Designing a minibinder against Corynebacterium glutaredoxin

A cysteine, the second of the pair in the active-site motif, is the landmark of this site on Corynebacterium glutaredoxin. It sits on a helix, and the site spreads along that helix and across the neighbouring strands.

The target sequence: MKTVELMVRATCGSCERVAGQIAPVVKRHDARLVLVDVDGDEDLAAEYGDRVPVVVIDGDEFACWEVDNDDLEAELSN

The starting binder, 91 residues long: NNGVFSKWLNLGPGIFLLGFVDDDGEFYILDNEGYFVLIESEEDIDEIFDEVREYLEESEDFESMDDEEKEEIYETLEEFKEELKEILAAQ

Computed backbone of the complex, before any changes:
């Protein structure tokens, strides 16, 4: 089972939209979707804070700012 | 996009809830551990929020809050809970 992490901030207007966009895809592929507030961890804020939202799949960065659901579906099907 | 509706709640220190309706019209809540919970009744929503409150009340951050801060968080939880119940009723 894959784990999809979405790096977000509370002040990020597009993060909520991307979370809602990808959630049905992640659910359909029986993967976990973990929303991670980068401001809860100094290292995450430093790495991701200026680039949210960031999709990370099993520890590897997949996309930032926007997500193509067809690409996500293909990645989760591997 | 595949979602008909989605809305999230971010309570700060690692508490997220995301409610969404999928393409088949089924309502899910994404829990704090990253699992999707199918929502079929208001009782399902009540149970999730009871668990969220228990988790919150056990946290050091919440214990350190004054009464006004705690009340604001409880009000926010109730507002979101009511929104999710309205979405369920529309399904």
């Amino acid at each position: 089972m894959k784990t999809v992490e979405l790096m977000v901030r509370a002040t990020c207007g597009s993060c909520e939209r991307v979370a809602g966009q990808i959630a049905p895809v992640v659910k359909r592929h029986d993967a976990r979707l973990v929303l991670v507030d980068v401001d809860g961890d100094e290292d995450l804020a430093a790495e991701y804070g200026d680039r949210v939202p960031v999709v990370v799949i099993d520890g590897d960065e997949f996309a930032c700012w926007e997500v193509d659901n067809d690409d996500l579906e293909a990645e989760l099907s591997n | 996009n595949n979602g008909v509706f989605s809305k999230w709640l971010n309570l700060g220190p690692g508490i997220f809830l995301l409610g969404f309706v999928d393409d088949d019209g089924e309502f899910y809540i994404l829990d704090n551990e990253g699992y999707f919970v199918l929502i079929e009744s208001e009782e399902d929503i009540d149970e999730i929020f009871d668990e969220v409150r228990e988790y919150l009340e056990e946290s050091e951050d919440f214990e350190s809050m004054d009464d006004e801060e705690k009340e604001e968080i409880y009000e926010t939880l109730e507002e979101f809970k009511e929104e999710l119940k309205e979405i369920l009723a529309a399904q």

Every structure and binding outcome here is predicted by computation, and none is measured.

At the start, binder strands 1 and 2 lie against the target helix and reach target Val8, Ala10, Leu35 and Asp37. Strands 3 and 4 cover the area around target Lys27 and Leu33. Each round mutates the baseline, meaning the best binder so far.

Round 1. What follows from methionine in place of Trp8 and glutamine in place of Asn10 on strand 1, with valine in place of Phe16 on strand 2?

Prediction: Computed affinity increases, and all three mutations enter the baseline. Met8 keeps the tryptophan's contacts with target Cys15 and Glu16 but leaves Val8 and Ala19. Where asparagine only rested against target Ala10, the longer Gln10 hydrogen-bonds to the target backbone at Arg9 and Ala10. Val16 still meets target Val8, Leu35 and Asp37, and binder Leu18 now reaches target Leu35. Less bulk may let the sheet settle better, though no single mutation can take the credit.

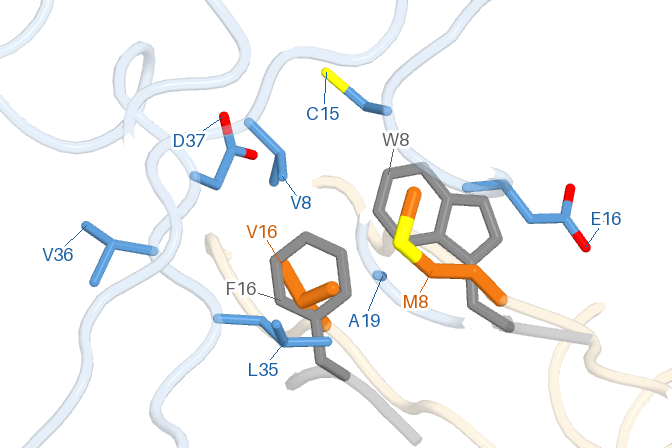
Methionine in place of Trp8 and valine in place of Phe16 near target Val8, Cys15 and Leu35, with old side chains gray, new ones orange and target residues blue. Only one of the repeated predictions is pictured each time, with dashes for its possible hydrogen bonds; the discussion ignores those that don't recur across predictions.

Round 2. How does the binder fare with phenylalanine back in place of Val16 and aspartate in place of Tyr35 on strand 4?

Prediction: Modelled affinity decreases. Asp35 gives up the tyrosine's packing against target Met1 and Arg32. Phe16 adds a contact with target Ala10, but binder Gln10 loses its bonds to the target backbone, suggesting that the ring crowds it.

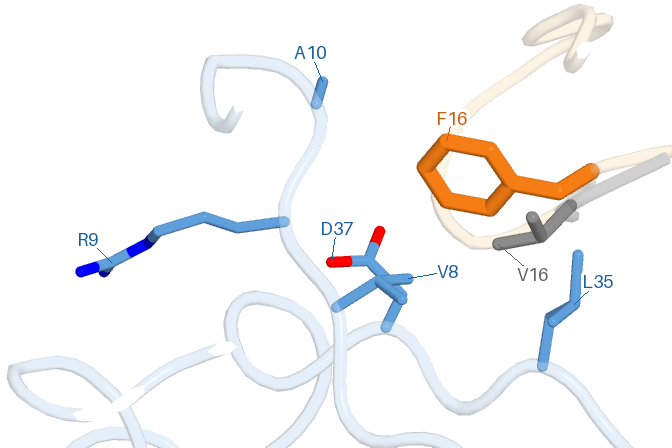
Phenylalanine in place of Val16, beside target Val8, Ala10, Leu35 and Asp37.

Round 3. What about tryptophan in place of Met8 and phenylalanine in place of Gly12, both on strand 1?

Prediction: The pair decreases predicted affinity. Trp8 regains target Val8 and Ala19, while Phe12 only grazes target Asp37. New hydrogen bonds form to that aspartate, but binder Gln10 loses its bond to target Arg9, and binder Val16 leaves target Val8. The large indole may gain its contacts at its neighbours' expense.

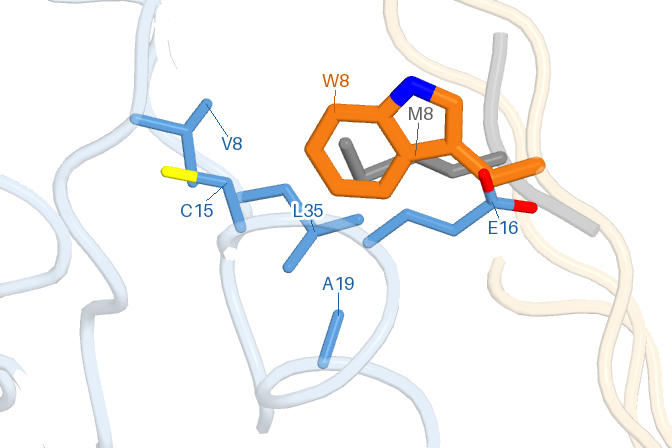
Tryptophan in place of Met8, with target Val8, Cys15, Glu16 and Ala19.

Round 4. What happens with leucine in place of Asn2 in the opening loop, lysine in place of Phe20 on strand 2 and alanine in place of Leu30 on strand 3?

Prediction: Expected affinity decreases sharply, and the binder cannot be placed reliably on the target. In the baseline, Phe20 covers target Ala23 and Pro24, Leu30 covers target Leu33 and Leu35, and Asn2 is peripheral. Charging one nonpolar contact while hollowing out another plausibly undoes the interface.

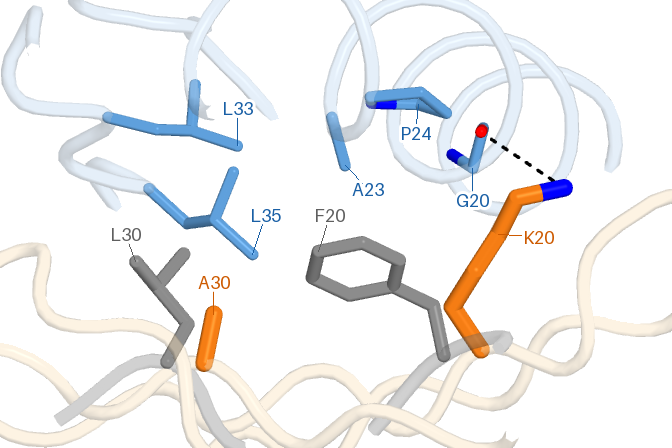
Lysine in place of Phe20 and alanine in place of Leu30, with target Ala23, Pro24, Leu33 and Leu35.

Round 5. What comes of phenylalanine in place of both Met8 and Leu30?

Prediction: There is a large decrease in predicted affinity, with no trustworthy bound arrangement to inspect. Rigid rings may fit poorly where methionine meets target Cys15 and Glu16, or where leucine meets target Leu33 and Leu35.

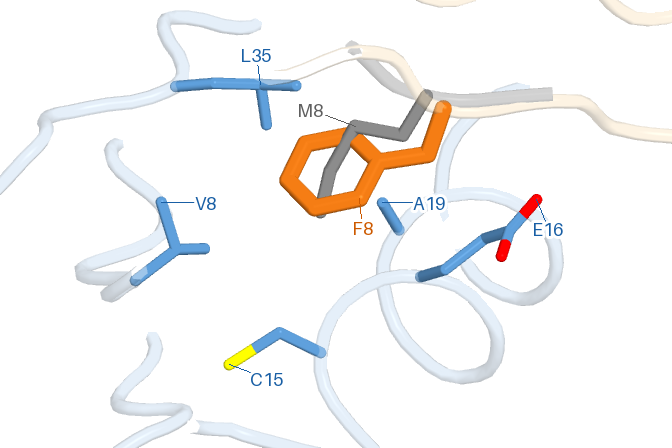
Phenylalanine in place of Met8, with target Cys15, Glu16 and Leu35.

Round 6. How does the design respond to glutamate in place of Phe5 in the opening loop, tryptophan in place of Met8 and tyrosine in place of Val16?

Prediction: Its computed affinity decreases. Position 5 has no lasting target contact either way. Trp8 spreads onto target Val8, Ala19 and Leu35, and Tyr16 keeps the valine's partners. Yet binder Gln10 loses its bonds to the target backbone and binder Leu18 leaves target Leu35, again suggesting crowding.

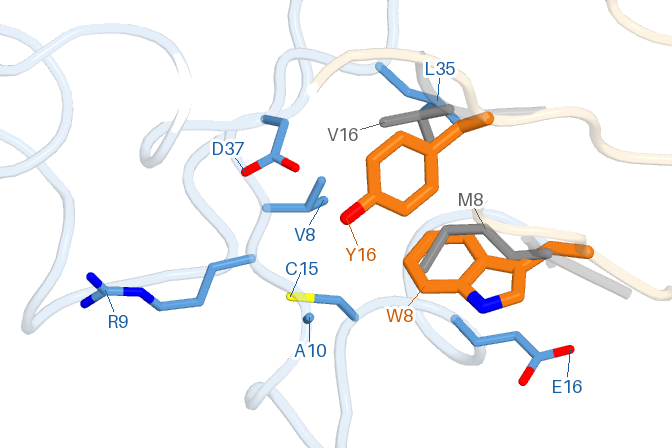
Tryptophan in place of Met8 and tyrosine in place of Val16, near target Val8, Cys15, Leu35 and Asp37.

Round 7. What is the effect of glutamate in place of Gln10, methionine in place of Val16 and leucine in place of Phe36 on strand 4?

Prediction: Together they decrease modelled affinity. Glu10 loses the glutamine's hydrogen bonds and brings a like charge near target Asp37, while Met16 misses target Val8. Phe36 spans target Ala23, Val26, Lys27 and Leu33, but leucine reaches only Lys27. The backbone hydrogen bond between binder Gly34 and target Leu33 also disappears.

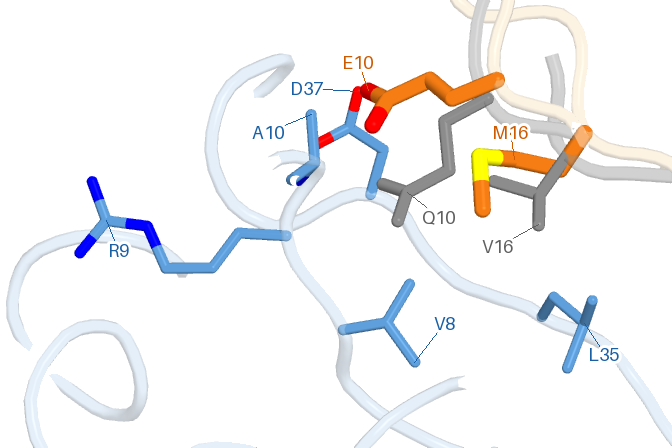
Glutamate in place of Gln10 and methionine in place of Val16, near target Arg9, Ala10, Leu35 and Asp37.

Round 8. What results from tyrosine in place of Gly3 in the opening loop, valine in place of Leu30 and leucine in place of Gly34 on strand 4?

Prediction: Predicted affinity decreases steeply. The shorter Val30 loses target Leu35 and hardly reaches Leu33. Leu34 touches target Val34 but forfeits the glycine's backbone bond to target Leu33, perhaps because a side chain holds the two strands apart. Tyr3 finds no stable partner.

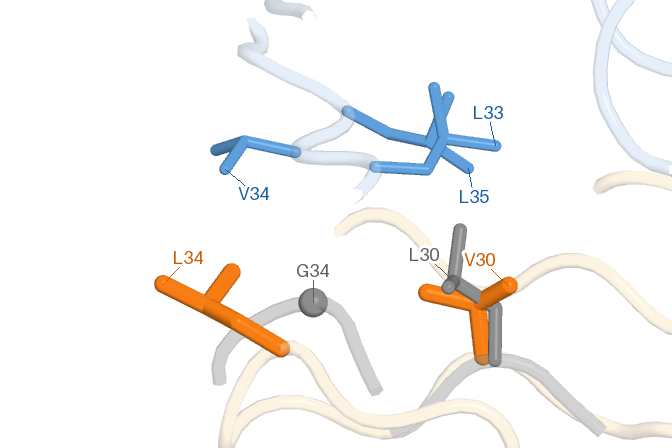
Leucine in place of Gly34 and valine in place of Leu30, opposite target Leu33, Val34 and Leu35.

Round 9. What about arginine in place of Gln10, with aspartate in place of Glu43 on helix 1?

Prediction: Expected affinity decreases. Arg10 forms a salt bridge with target Asp37 but gives up the bonds to the target backbone at Arg9 and Ala10. Position 43 stays off the interface, so the likely explanation is that the ion pair does not repay those bonds.

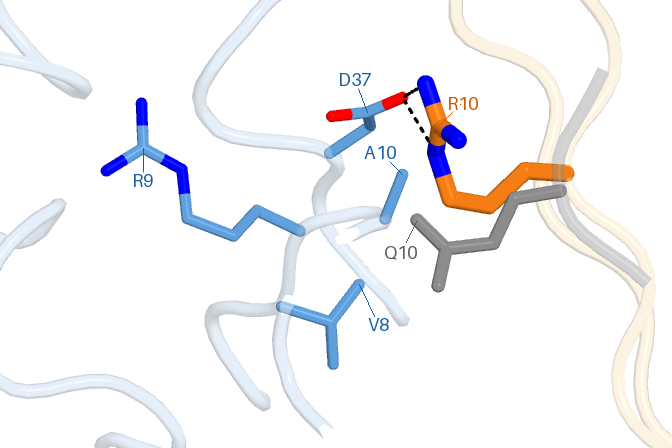
Arginine in place of Gln10, with target Arg9, Ala10 and Asp37.

Round 10. What follows from methionine in place of Gly12 and threonine in place of Ile73 on helix 3?

Prediction: Modelled affinity increases, and both mutations join the baseline. Their own contacts do not explain it, since Met12 merely brushes target Asp37 and position 73 stays off the interface. Elsewhere, binder Pro13 gains target Asp39 and Gly40 and binder Met8 gains target Leu35, while binder Val16 leaves target Val8 and Asp37. The benefit may come from a shift in how the binder sits.

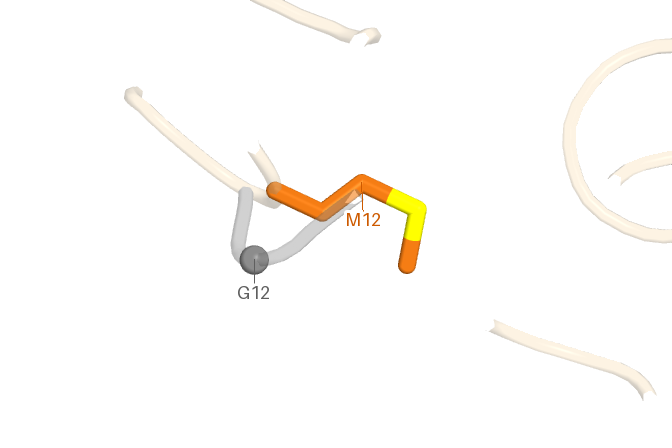
Methionine in place of Gly12, with no target residue near enough to draw.

Round 11. How does the binder fare with threonine in place of Gly34, aspartate in place of Tyr35 and valine in place of Ile87 on helix 3?

Prediction: A decrease in computed affinity follows. Thr34 loses the backbone bond to target Leu33, and Asp35 only skims target Ala31 and Arg32, whereas tyrosine lies against the arginine. Position 87 remains out of contact, which points to strand 4 as the probable cause.

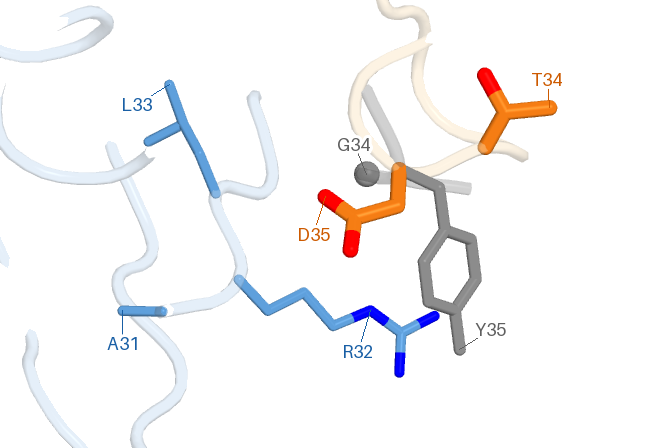
Threonine in place of Gly34 and aspartate in place of Tyr35 near target Ala31, Arg32 and Leu33, with the old binder laid onto the new pose.

Round 12. What happens with leucine in place of Phe20, lysine in place of Asp22 on strand 2 and tryptophan in place of Phe36?

Prediction: Predicted affinity is essentially unchanged, and the baseline stays. Leu20 lets go of target Ala23 and Pro24, and Lys22 loses the salt bridge to target Lys27. Trp36 keeps the phenylalanine's partners and adds a hydrogen bond to the backbone of target Ala31. Gains and losses may cancel.

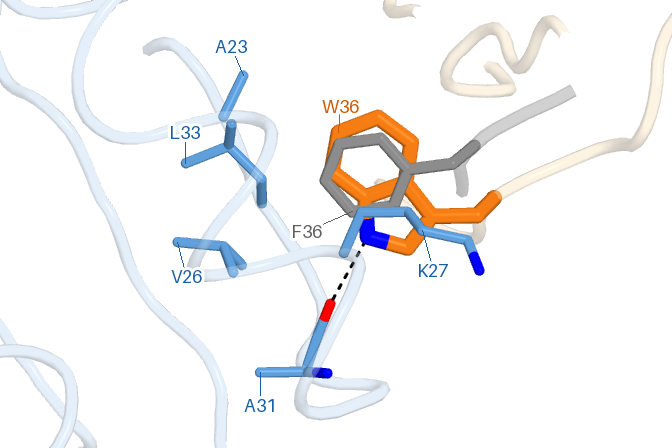
Tryptophan in place of Phe36, among target Ala23, Val26, Lys27, Ala31 and Leu33.

Round 13. What comes of tyrosine in place of Ser6 on strand 1, leucine in place of Val16 and aspartate in place of Glu43?

Prediction: These mutations decrease expected affinity. Tyr6 lies against target Glu16, Arg17 and Gly20, a surface serine scarcely reaches. Leu16 adds target Val8 and Asp37, and Asp43 makes no contact. However, binder Gln10 loses its bond to target Arg9 and binder Pro13 leaves target Gly40, so the extra bulk may disturb the fit nearby.

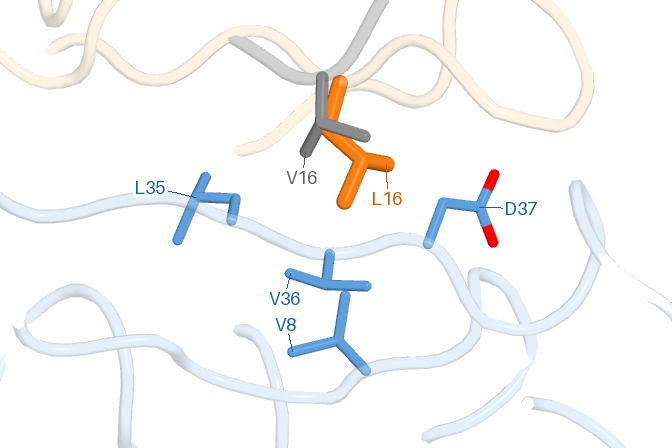
Leucine in place of Val16, beside target Val8, Leu35 and Asp37.

Round 14. What is the effect of leucine in place of Asn2, valine in place of Gly34 and leucine in place of Tyr35?

Prediction: Computed affinity decreases greatly. Val34 touches target Leu33 and Val34 but, like leucine and threonine before it, loses the backbone bond. Leu35 drops the tyrosine's contact with target Arg32, and binder Glu33 loses its backbone hydrogen bond to that arginine. Position 2 remains unengaged.

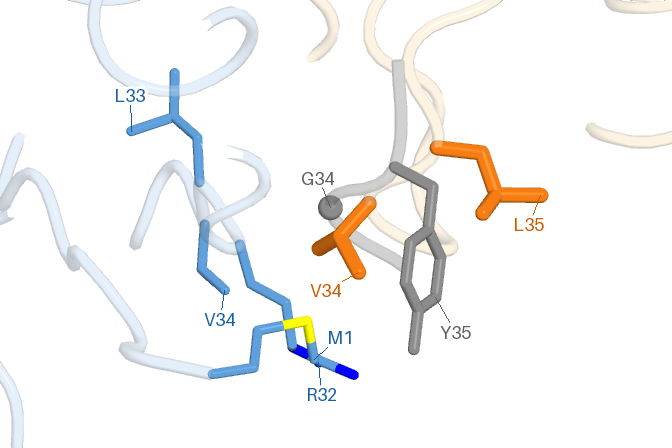
Valine in place of Gly34 and leucine in place of Tyr35, with target Met1, Arg32, Leu33 and Val34.

Round 15. What about lysine in place of Pro13 in the loop after strand 1, valine in place of Tyr35 and glutamate in place of Phe36?

Prediction: The result is a large decrease in modelled affinity. Glu36 retains only target Lys27, and its charge probably suits the surrounding nonpolar patch poorly. Val35 loses target Arg32, Lys13 keeps target Asp39 but not Gly40, and binder Gly34 no longer bonds to target Leu33.

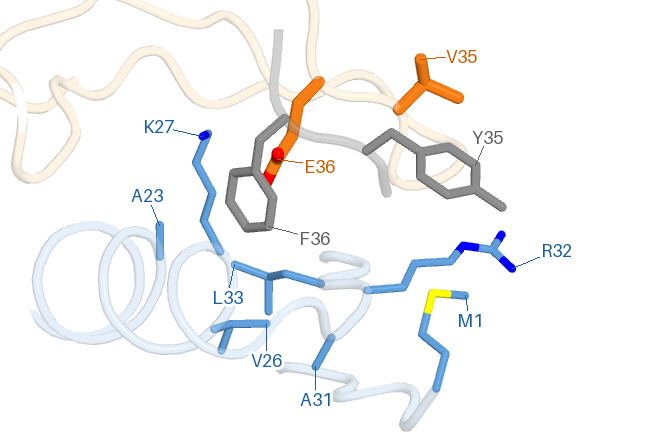
Glutamate in place of Phe36 and valine in place of Tyr35, near target Val26, Lys27, Arg32 and Leu33.

Round 16. How does the design respond to phenylalanine in place of Met8, threonine in place of Pro13 and tyrosine in place of Phe20?

Prediction: Its predicted affinity decreases sharply. Phe8 and Tyr20 keep their predecessors' contacts, and Phe8 adds target Val8. Thr13 loses target Asp39 and Gly40, binder Asp22 loses its salt bridge, and binder Gln10 trades its bond to target Arg9 for one to Asp37. These changes only partly explain so large a drop.

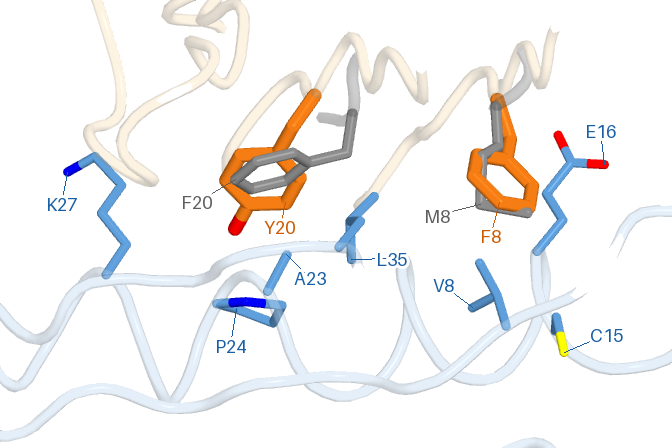
Phenylalanine in place of Met8 and tyrosine in place of Phe20, with target Cys15, Glu16, Ala23 and Pro24.

Round 17. What results from tyrosine in place of both the terminal Asn1 and Lys7 on strand 1, with tryptophan in place of Asp23 in a loop?

Prediction: Expected affinity decreases. Trp23 exchanges a glancing contact with target Arg28 for packing against target Pro24 and Val25. Position 1 stays free, and position 7 still just grazes target Glu16. The contacts offer no clear reason for the decrease.

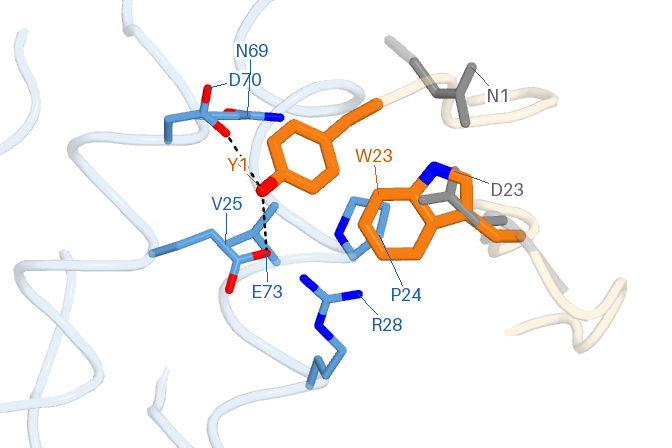
Tryptophan in place of Asp23 and tyrosine in place of Asn1, with target Pro24, Val25, Arg28 and Asn69.

The best design overall is the baseline from round 10, carrying Met8, Gln10, Met12, Val16 and Thr73. Its predicted affinity is far higher than that of the starting binder, and its interface is modelled with confidence.

The final sequence: NNGVFSKMLQLMPGIVLLGFVDDDGEFYILDNEGYFVLIESEEDIDEIFDEVREYLEESEDFESMDDEEKEETYETLEEFKEELKEILAAQ

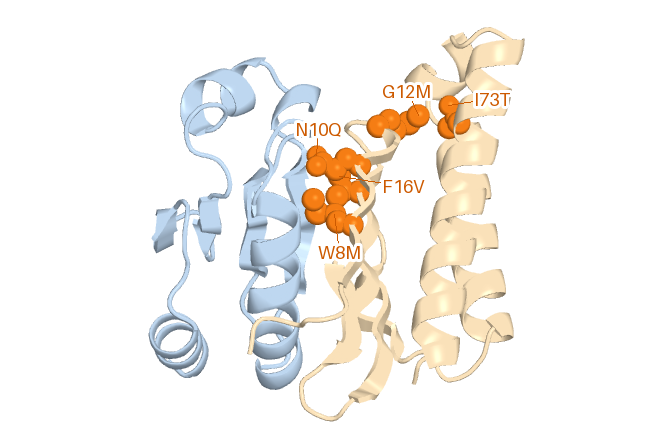
The final complex, with the target pale blue, the binder pale orange and side chains that differ from the start as orange spheres.

Against this target, the predictions favor a sheet that pairs with the backbone of target Leu33 through a glycine at binder position 34. Every replacement tried there loses that bond. Around it, they favor leucine at 30 against target Leu33 and Leu35, tyrosine at 35 against target Arg32, and phenylalanine or possibly tryptophan at 36, between the target's helix and strand. Binder Leu18, Phe20, Asp22 and Tyr28 cover the helix, although Phe20 and Asp22 can be replaced without net loss when Trp36 is present.

Near the target's cysteine, the predictions favor moderate size: flexible methionine at binder position 8, compact valine at 16, neutral glutamine at 10 to reach the target backbone, and proline at 13 against target Asp39 and Gly40. They disfavor designs with aromatic rings at 8 or 16, charge at 10 or 36, a smaller or larger residue at 30, or a side chain at 34. Because the mutations come in groups, each preference is an inference, but added contacts repeatedly fail to raise predicted affinity when existing backbone hydrogen bonds are lost.